The target is a DUF2190 domain-containing protein from Pseudomonas, or possibly one domain of it.

Target sequence: MATNYVSTGETTTLPAPTGGSVAGSPQVINDLAVMPLQSGSKGTLIVYRTGGNWSVPADAALKAGMKASVKAGALVLAGTADSAPYGKLLTDSVGGYAEVLIVQ

The binder is an antibody Fv, numbered sequentially along its heavy and light chains.

Starting sequences: VH: EVQLVESGGGLVQPGGSLRLSCAASGFTLSFYAIHWVRQAPGKGLEWVASIWPGVGFKYYADSVKGRFTISADTSKNTAYLQMNSLRAEDTAVYYCARDRSRPRFEYWGQGTLVTVSS VL: DIQMTQSPSSLSASVGDRVTITCRASQSVGNYLAWYQQKPGKAPKLLIYSASSLASGVPSRFSGSRSGTDFTLTISSLQPEDFATYYCQQVYGNPLTFGQGTKVEIK

Predicted structure:
């Protein structure tokens, strides 16, 4: 029997990285795509979601099913400079916003 | 403490220009959107423009497109609205507001009055 | 553009009354609808986001609901501090349009 279960991993608590975290703003910590549930400056313990579908700002060219990266709290085209892979769109970008599924 | 302070309003003649400022404190501008919303005397709220400073996404209402330019200087934690070719119908109190990922304007400035008249 | 049609334009009510204000979107905006309260000379204050979620510090007498493209703000028992103008706003996407407002006056 596996006796090493800890949690679902759907949330994690980490100190906010350099630059802090903003609640509801998509972020990547090292290689972990997250959604901060609180805001805080560097070192503040923040609860993050590691999955789920989130409404976020998104480049107008992004379409449902596309992979997307994140830069400065917004979804950008994969491969954009200074961005990190984040997930896949569940909607087109409409009026500058989309729904994104966090995909590790 | 999150604060937004608008400045730069005043009296200007039709065809003139003004630059509004929205000075932000208590948060880092580059991770939020800043919106300008105006309210003509005795009238309702009208969205004017939005900027996401960190990625440079900008949007304008059709009524101001081509005449107004939204910008931000993240080193000064300040957003700007450059208003050119002003018309009488641009007379309003101009508010700036901050949002998160999907707009919900939790924080507003106190507004700055722009009067466009001869 | 998505138009928000708000009704009524104004209403008179007494303290303790139940007040209902409606907005209709010209197309689907999902639950991406906010409600604001504005008192004279002041900036708007967020009351409801996501159609039905109460903003921090807002009294529980305020509630929001959605049926299709119709949205309702309800004040269950009107208080003296609730006399103000109320606006809905679709936040589905730019341009972010407001309803024309509803002025709630003391009877």
């Amino acid at each position: 029997m596996a006796t090493n279960y800890v949690s679902t991993g759907e949330t994690t608590t980490l100190p906010a990285p350099t630059g802090g975290s903003v609640a509801g703003s998509p972020q990547v910590i090292n290689d972990l795509a997250v959604m901060p549930l609180q805001s805080g400056s560097k070192g503040t313990l923040i609860v993050y979601r590691t999955g789920g579908n989130w409404s976020v700002p998104a480049d107008a060219a992004l379409k449902a099913g596309m992979k997307a990266s994140v830069k400065a709290g917004a979804l950008v085209l994969a491969g954009t400079a200074d961005s990190a892979p984040y997930g896949k769109l569940l909607t087109d970008s409409v009026g500058g916003y989309a729904e994104v599924l966090i995909v590790q | 403490e999150v604060q937004l302070v608008e400045s730069g309003g005043g009296l200007v003649q039709p065809g003139g220009s003004l630059r509004l400022s929205c000075a932000a404190s208590g948060f880092t501008l580059s991770f939020y959107a800043i919106h300008w919303v105006r309210q003509a005397p005795g009238k309702g709220l009208e969205w004017v423009a939005s900027i996401w400073p960190g990625v440079g996404f900008k949007y304008y209402a059709d009524s101001v497109k081509g005449r107004f330019t939204i910008s931000a200087d993240t080193s000064k934690n300040t957003a700007y609205l450059q208003m050119n070719s002003l018309r009488a119908e641009d007379t309003a109190v101009y508010y700036c507001a901050r949002d998160r990922s999907r707009p919900r304007f939790e924080y507003w400035g106190q507004g700055t009055l722009v009067t466009v008249s001869s | 553009d998505i138009q928000m049609t708000q009704s009524p334009s104004s209403l008179s009510a007494s303290v303790g009354d139940r007040v209902t204000i409606t907005c209709r979107a010209s197309q689907s905006v999902g639950n991406y609808l906010a409600w604001y309260q504005q008192k004279p000379g002041k900036a708007p204050k967020l009351l409801i986001y996501s159609a039905s979620s109460l903003a921090s510090g807002v009294p529980s007498r305020f509630s929001g609901s959605r049926s299709g493209t119709d949205f309702t703000l309800t004040i269950s028992s009107l208080q003296p501090e609730d006399f103000a103008t109320y606006y809905c706003q679709q936040v589905y996407g730019n341009p972010l349009t407001f309803g024309q407002g509803t002025k709630v006056e003391i009877k």

The target site combines strand residues, including S55, P57, A74 and Y97, with loops at V22–S25, A58–A60, A72–G73 and V94–G96. All structures and binding effects here are computed, not measured. Each mutant builds on the current lead, initially the starting design.

## Mutant 1

Heavy F57 lies against target A58 and D59, heavy D99 grazes target Y97, heavy P103 rests on it, and light N94 hydrogen-bonds to the target G95 backbone. Is heavy F57R + heavy D99F + heavy P103Y + light N94Q expected to bind less well than the current lead?

Prediction: Yes, far less well. Heavy R57 forms a salt bridge with target D59, and both new rings reach target Y97. But the pose shifts and light Q94 loses its grip on the backbone, suggesting that the new contacts cost the original fit. No single swap can be blamed.

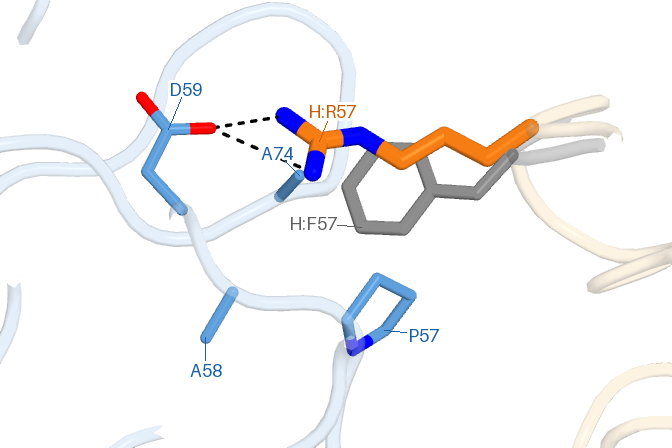
Heavy F57R near target A58, D59 and A74, with the old binder overlaid on the new pose, the old side chain gray, the new orange and target residues blue. Throughout, dashed lines are the polar contacts of just the one model drawn; the text follows the consensus of the predictions, so the two can differ.

## Mutant 2

Heavy Y32 touches target V22, while heavy R102 hydrogen-bonds to target S55 and leans on Y97. Where does heavy Y32W + heavy R102I belong: stronger binder, weaker binder or no change?

Prediction: A much weaker binder. The complex cannot be placed reliably, so contacts offer no explanation.

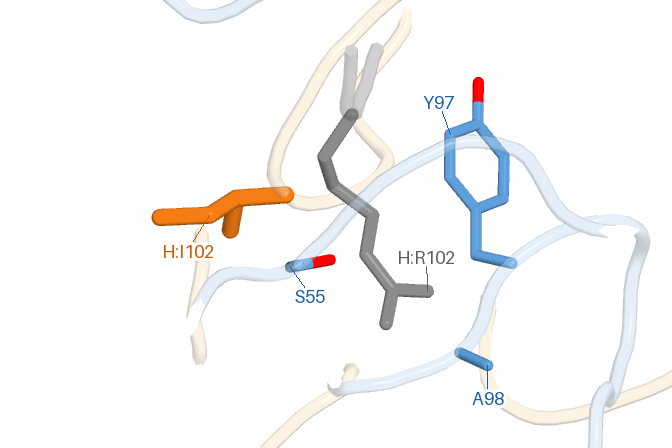
Heavy R102I with target S55, Y97 and A98.

## Mutant 3

Heavy F31 meets target A72, and heavy W52 covers target P57 and Y97. Heavy F105 has no lasting contact, and light G93 skims target V94, G95 and Y97. Might heavy F31Y + heavy W52Y + heavy F105L + light G93T hold the target more firmly?

Prediction: No, about as firmly. Heavy Y52 hydrogen-bonds to target Y97, but contacts with target A72 and V94 loosen. Gains and losses may cancel.

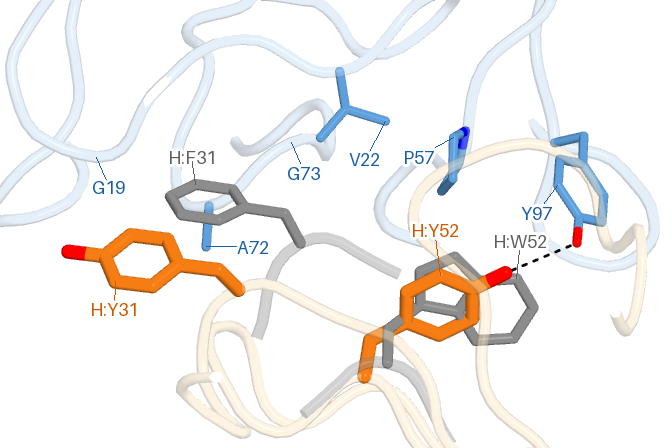
Heavy W52Y + heavy F31Y near target P57, A72 and Y97.

## Mutant 4

Heavy F31 sits against target A72. Does heavy F31Y alone favour or disfavour binding?

Prediction: Neither. The ring still meets target A72, and the added hydroxyl apparently finds no partner.

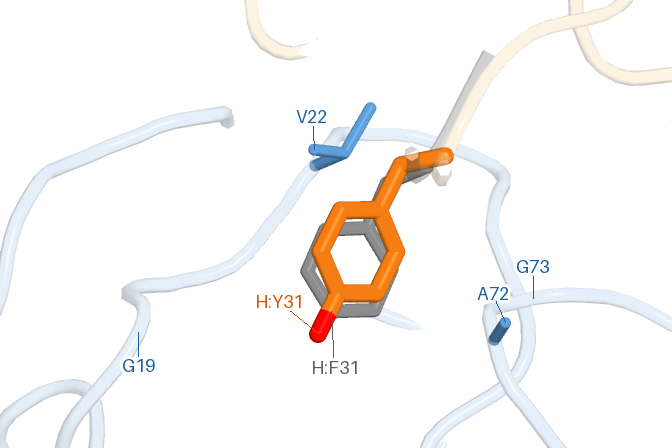
Heavy F31Y near target V22, A72 and G73.

## Mutant 5

Beyond heavy F31 on target A72 lies heavy A33, which makes no consistent contact. Before ordering heavy F31Y + heavy A33Y, should we expect better or worse binding?

Prediction: Better, and both swaps enter the current lead. Heavy Y33 fits against target P57, G96 and Y97 and hydrogen-bonds to the G96 backbone. Heavy Y31 adds target G73, and heavy W52 now bonds to the target A72 backbone. Since heavy F31Y alone was neutral, the gain probably comes from heavy Y33 filling unused space.

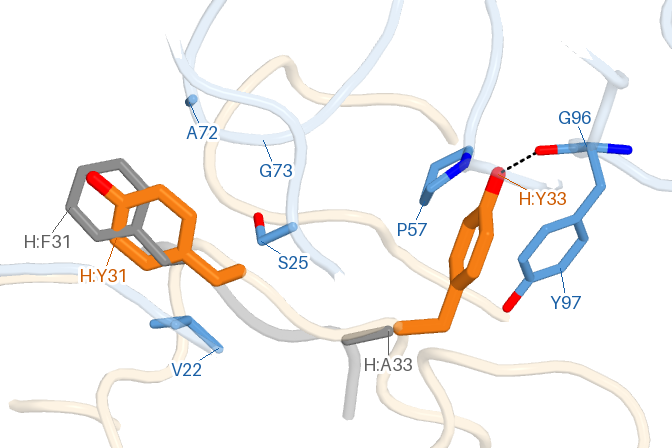
Heavy F31Y + heavy A33Y near target P57, A72, G73, G96 and Y97.

## Mutant 6

Heavy Y33 contacts target P57, Y97 and the G96 backbone. Does heavy Y33R compromise binding?

Prediction: Yes, severely. Arginine reaches target P57 and hydrogen-bonds to Y97, but loses G96, while heavy D99 and R100 lose their bonds to target Y97. A flexible, charged chain seems a poor substitute for a ring on this uncharged patch.

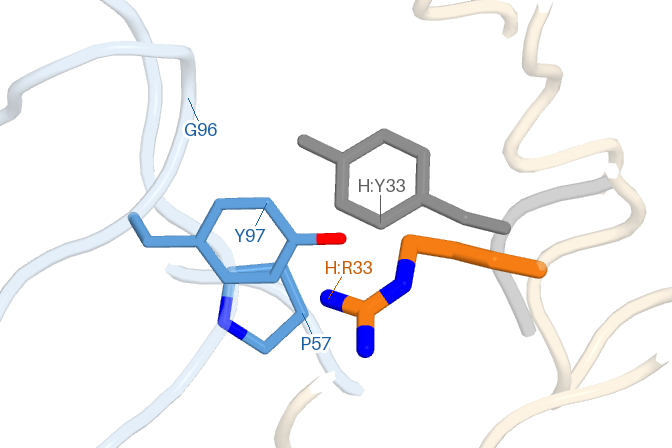
Heavy Y33R with target P57, G96 and Y97.

## Mutant 7

Heavy F57 spans target A58, D59 and A74, and heavy R102 leans on target Y97. Does heavy F57M + heavy R102I bind less well than the current lead?

Prediction: Yes, much less well. Methionine misses target A74, and isoleucine keeps no stable contact. Both mutants carrying heavy R102I fare badly, hinting that arginine's reach matters, though neither isolates it.

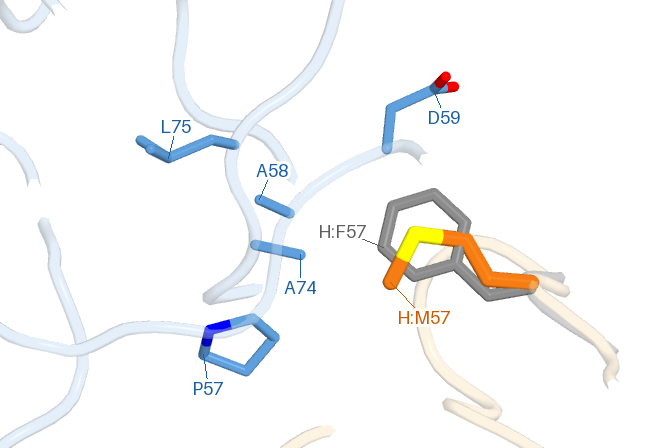
Heavy F57M near target A58, D59 and A74.

## Mutant 8

Heavy S30 brushes target A72, while heavy Y33 engages target P57, G96 and Y97. How would you classify heavy S30F + heavy Y33V: stronger, weaker or unchanged?

Prediction: Far weaker. Heavy F30 reaches target A72, but heavy V33 only grazes its neighbours, and heavy W52 lets go of target A72–A74. Valine is probably too short, although the swaps are not separated.

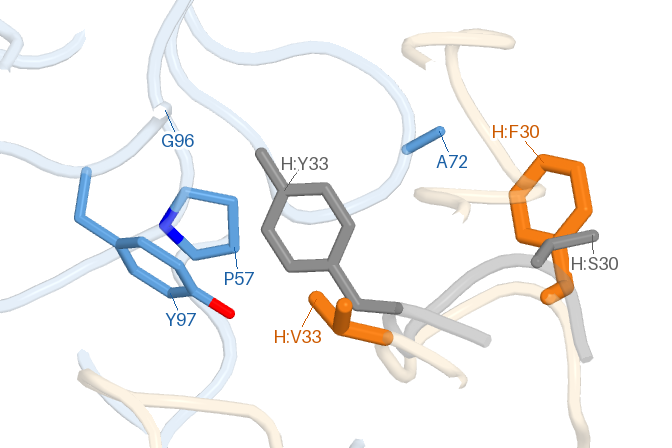
Heavy S30F + heavy Y33V with target P57, A72, G96 and Y97.

## Mutant 9

Heavy W52 touches target P57, G73 and A74 and bonds to the A72 backbone. Would heavy W52Y leave the target more firmly bound?

Prediction: Yes, more firmly, and it joins the current lead. Tyrosine keeps target P57 and A74 while hydrogen-bonding to the backbone of both A72 and G73. Its hydroxyl, able to donate and accept, likely suits this loop. In mutant 3, without heavy Y33, it bonded to target Y97 instead, so context seems to matter.

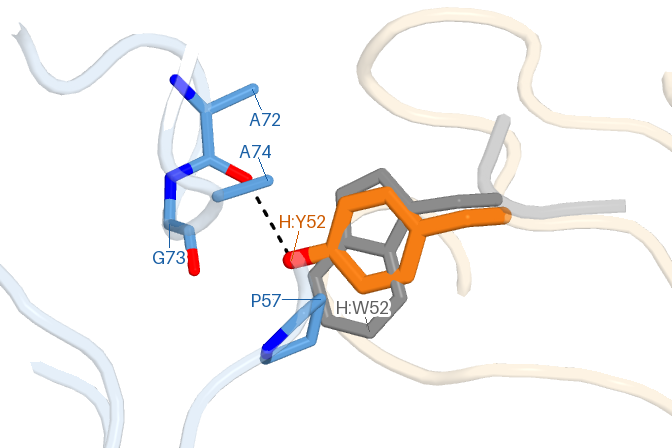
Heavy W52Y with target P57, A72, G73 and A74.

## Mutant 10

Heavy Y31 covers target V22, A72 and G73, and light G93 skims target V94 and G95. Does heavy Y31T + light G93R help or hinder binding?

Prediction: Neither, so the current lead stays. Threonine retains only target A72, while arginine gains target V94. Either these effects offset each other or both positions are tolerant.

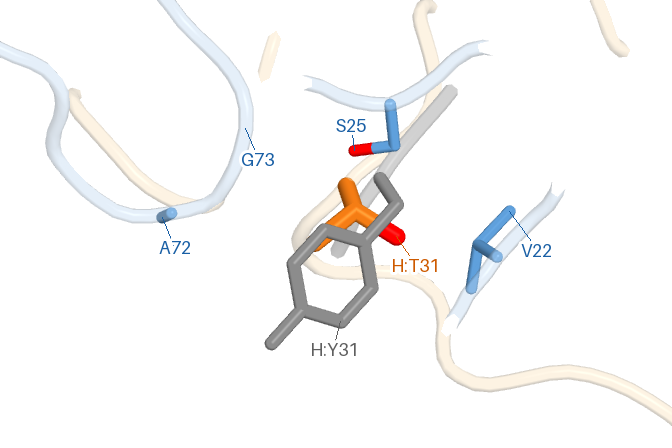
Heavy Y31T near target V22, A72 and G73.

## Mutant 11

Heavy R100 grazes target A23 and G24, heavy S101 target S55 and Y97, and light G93 target V94 and G95. Light L96 has no regular partner. Should heavy R100N + heavy S101H + light G93T + light L96W bind better or worse?

Prediction: Better, and the whole set is carried forward. Heavy H101 lies against target G24 and P57, hydrogen-bonding to S25 and, through its backbone, to S55. Light W96 settles on target G95 and Y97. Heavy H35 gains a bond to target Y97, and heavy Y59 to the target G96 backbone. Heavy N100 and light T93 touch little, so the new rings plausibly explain the gain, but neither is tested alone.

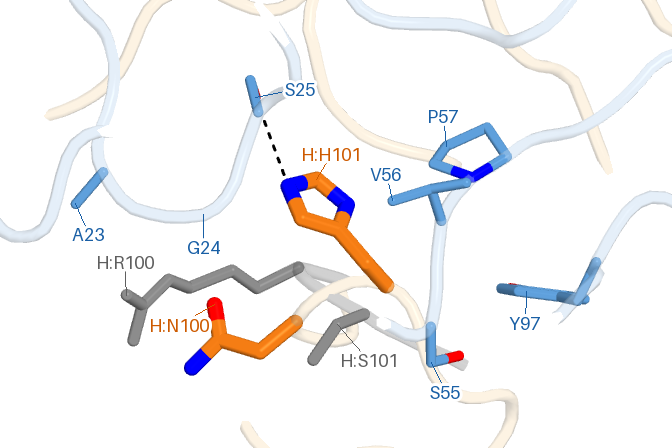
Heavy R100N + heavy S101H near target G24, S25, S55 and P57.

## Mutant 12

Heavy Y52 rests on target P57 and A74 and bonds to the A72 and G73 backbone. Does the reversal, heavy Y52W, harm binding?

Prediction: Yes, greatly. Tryptophan still packs here but loses the bond to target G73, and heavy H35 loses its bond to target Y97. The bulkier ring probably disturbs the surrounding fit.

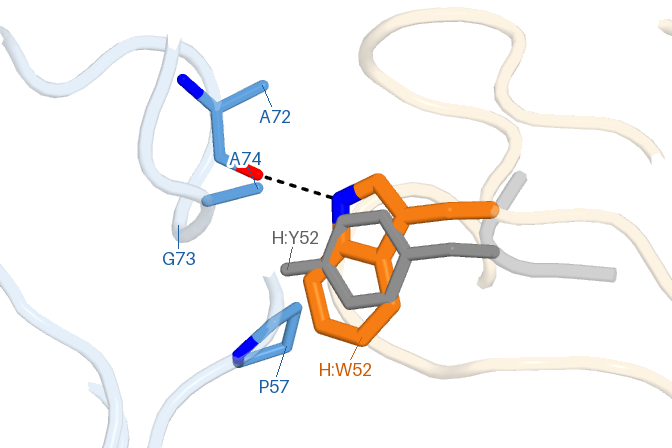
Heavy Y52W with target P57, A72, G73 and A74.

## Mutant 13

Heavy F57 covers target A58, D59 and A74, and light N94 bonds to the target G95 backbone. Is heavy F57H + light N94D a poorer binder than the current lead?

Prediction: Yes, poorer. Histidine keeps only target D59, and aspartate touches target G95 without bonding. Lost nonpolar contact and the lost amide donor could each contribute.

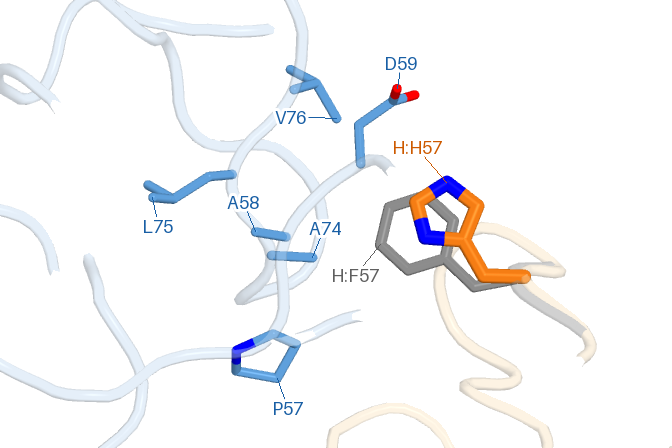
Heavy F57H near target A58, D59 and A74.

## Mutant 14

Heavy Y59 lies along target G95 and G96, bonding to the G96 backbone. Which bin takes heavy Y59I: stronger, weaker or no change?

Prediction: Weaker. Isoleucine hardly reaches either glycine and has no hydroxyl. Their exposed backbone seems to suit a flat ring with a polar tip.

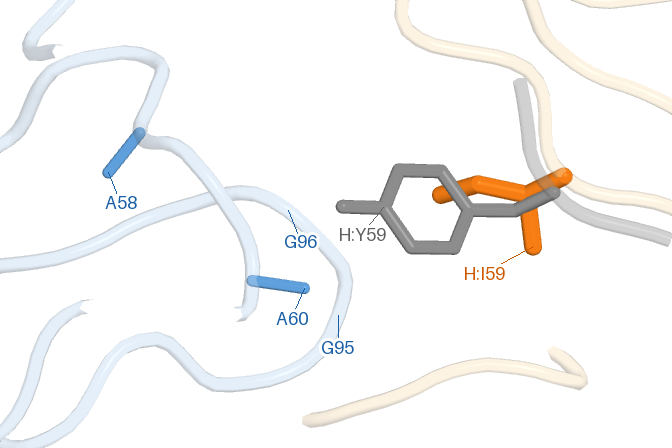
Heavy Y59I near target G95 and G96.

## Mutant 15

Heavy Y33 sits against target P57 and Y97 and bonds to the G96 backbone. Could heavy Y33P tighten the hold on the target?

Prediction: No, it loosens it considerably. Proline touches target P57 and Y97 but loses G96. Heavy Y52 moves toward target G96 and Y97, abandoning its bonds to A72 and G73, which suggests that heavy Y33 also positions this neighbour.

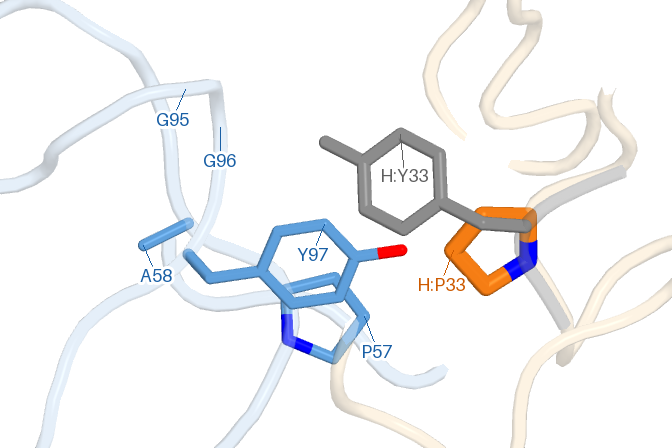
Heavy Y33P with target P57, G96 and Y97.

## What the target wants

The best design is mutant 11, predicted to bind far better than the start, with a confidently modelled interface. It carries heavy F31Y + A33Y + W52Y + R100N + S101H and light G93T + L96W.

Final sequences: VH: EVQLVESGGGLVQPGGSLRLSCAASGFTLSYYYIHWVRQAPGKGLEWVASIYPGVGFKYYADSVKGRFTISADTSKNTAYLQMNSLRAEDTAVYYCARDNHRPRFEYWGQGTLVTVSS VL: DIQMTQSPSSLSASVGDRVTITCRASQSVGNYLAWYQQKPGKAPKLLIYSASSLASGVPSRFSGSRSGTDFTLTISSLQPEDFATYYCQQVYTNPWTFGQGTKVEIK

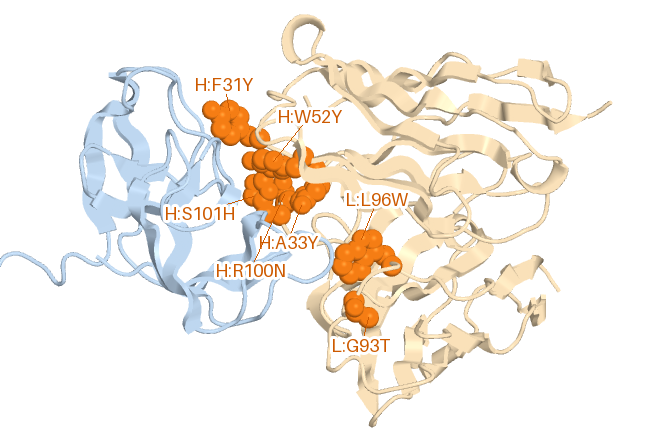
The final complex, with the target pale blue, the binder pale orange and side chains changed from the start as orange spheres.

The predictions favour rings that lie against target P57, Y97 and the glycine-containing loops while hydrogen-bonding to exposed backbone. Tyrosine has the clearest support: at heavy 33 and 59 for target G96, and at heavy 52 for target A72 and G73.

On evidence from combined swaps only, they also favour histidine at heavy 101, tryptophan at light 96, and keeping heavy F57, heavy R102 and light N94. Heavy 31 and light 93 appear more forgiving.

They argue against small or charged residues at heavy 33, tryptophan at heavy 52 once heavy Y33 is present, and isoleucine at heavy 59. A new salt bridge or extra packing is no guarantee of a predicted gain when backbone hydrogen bonds are lost alongside it.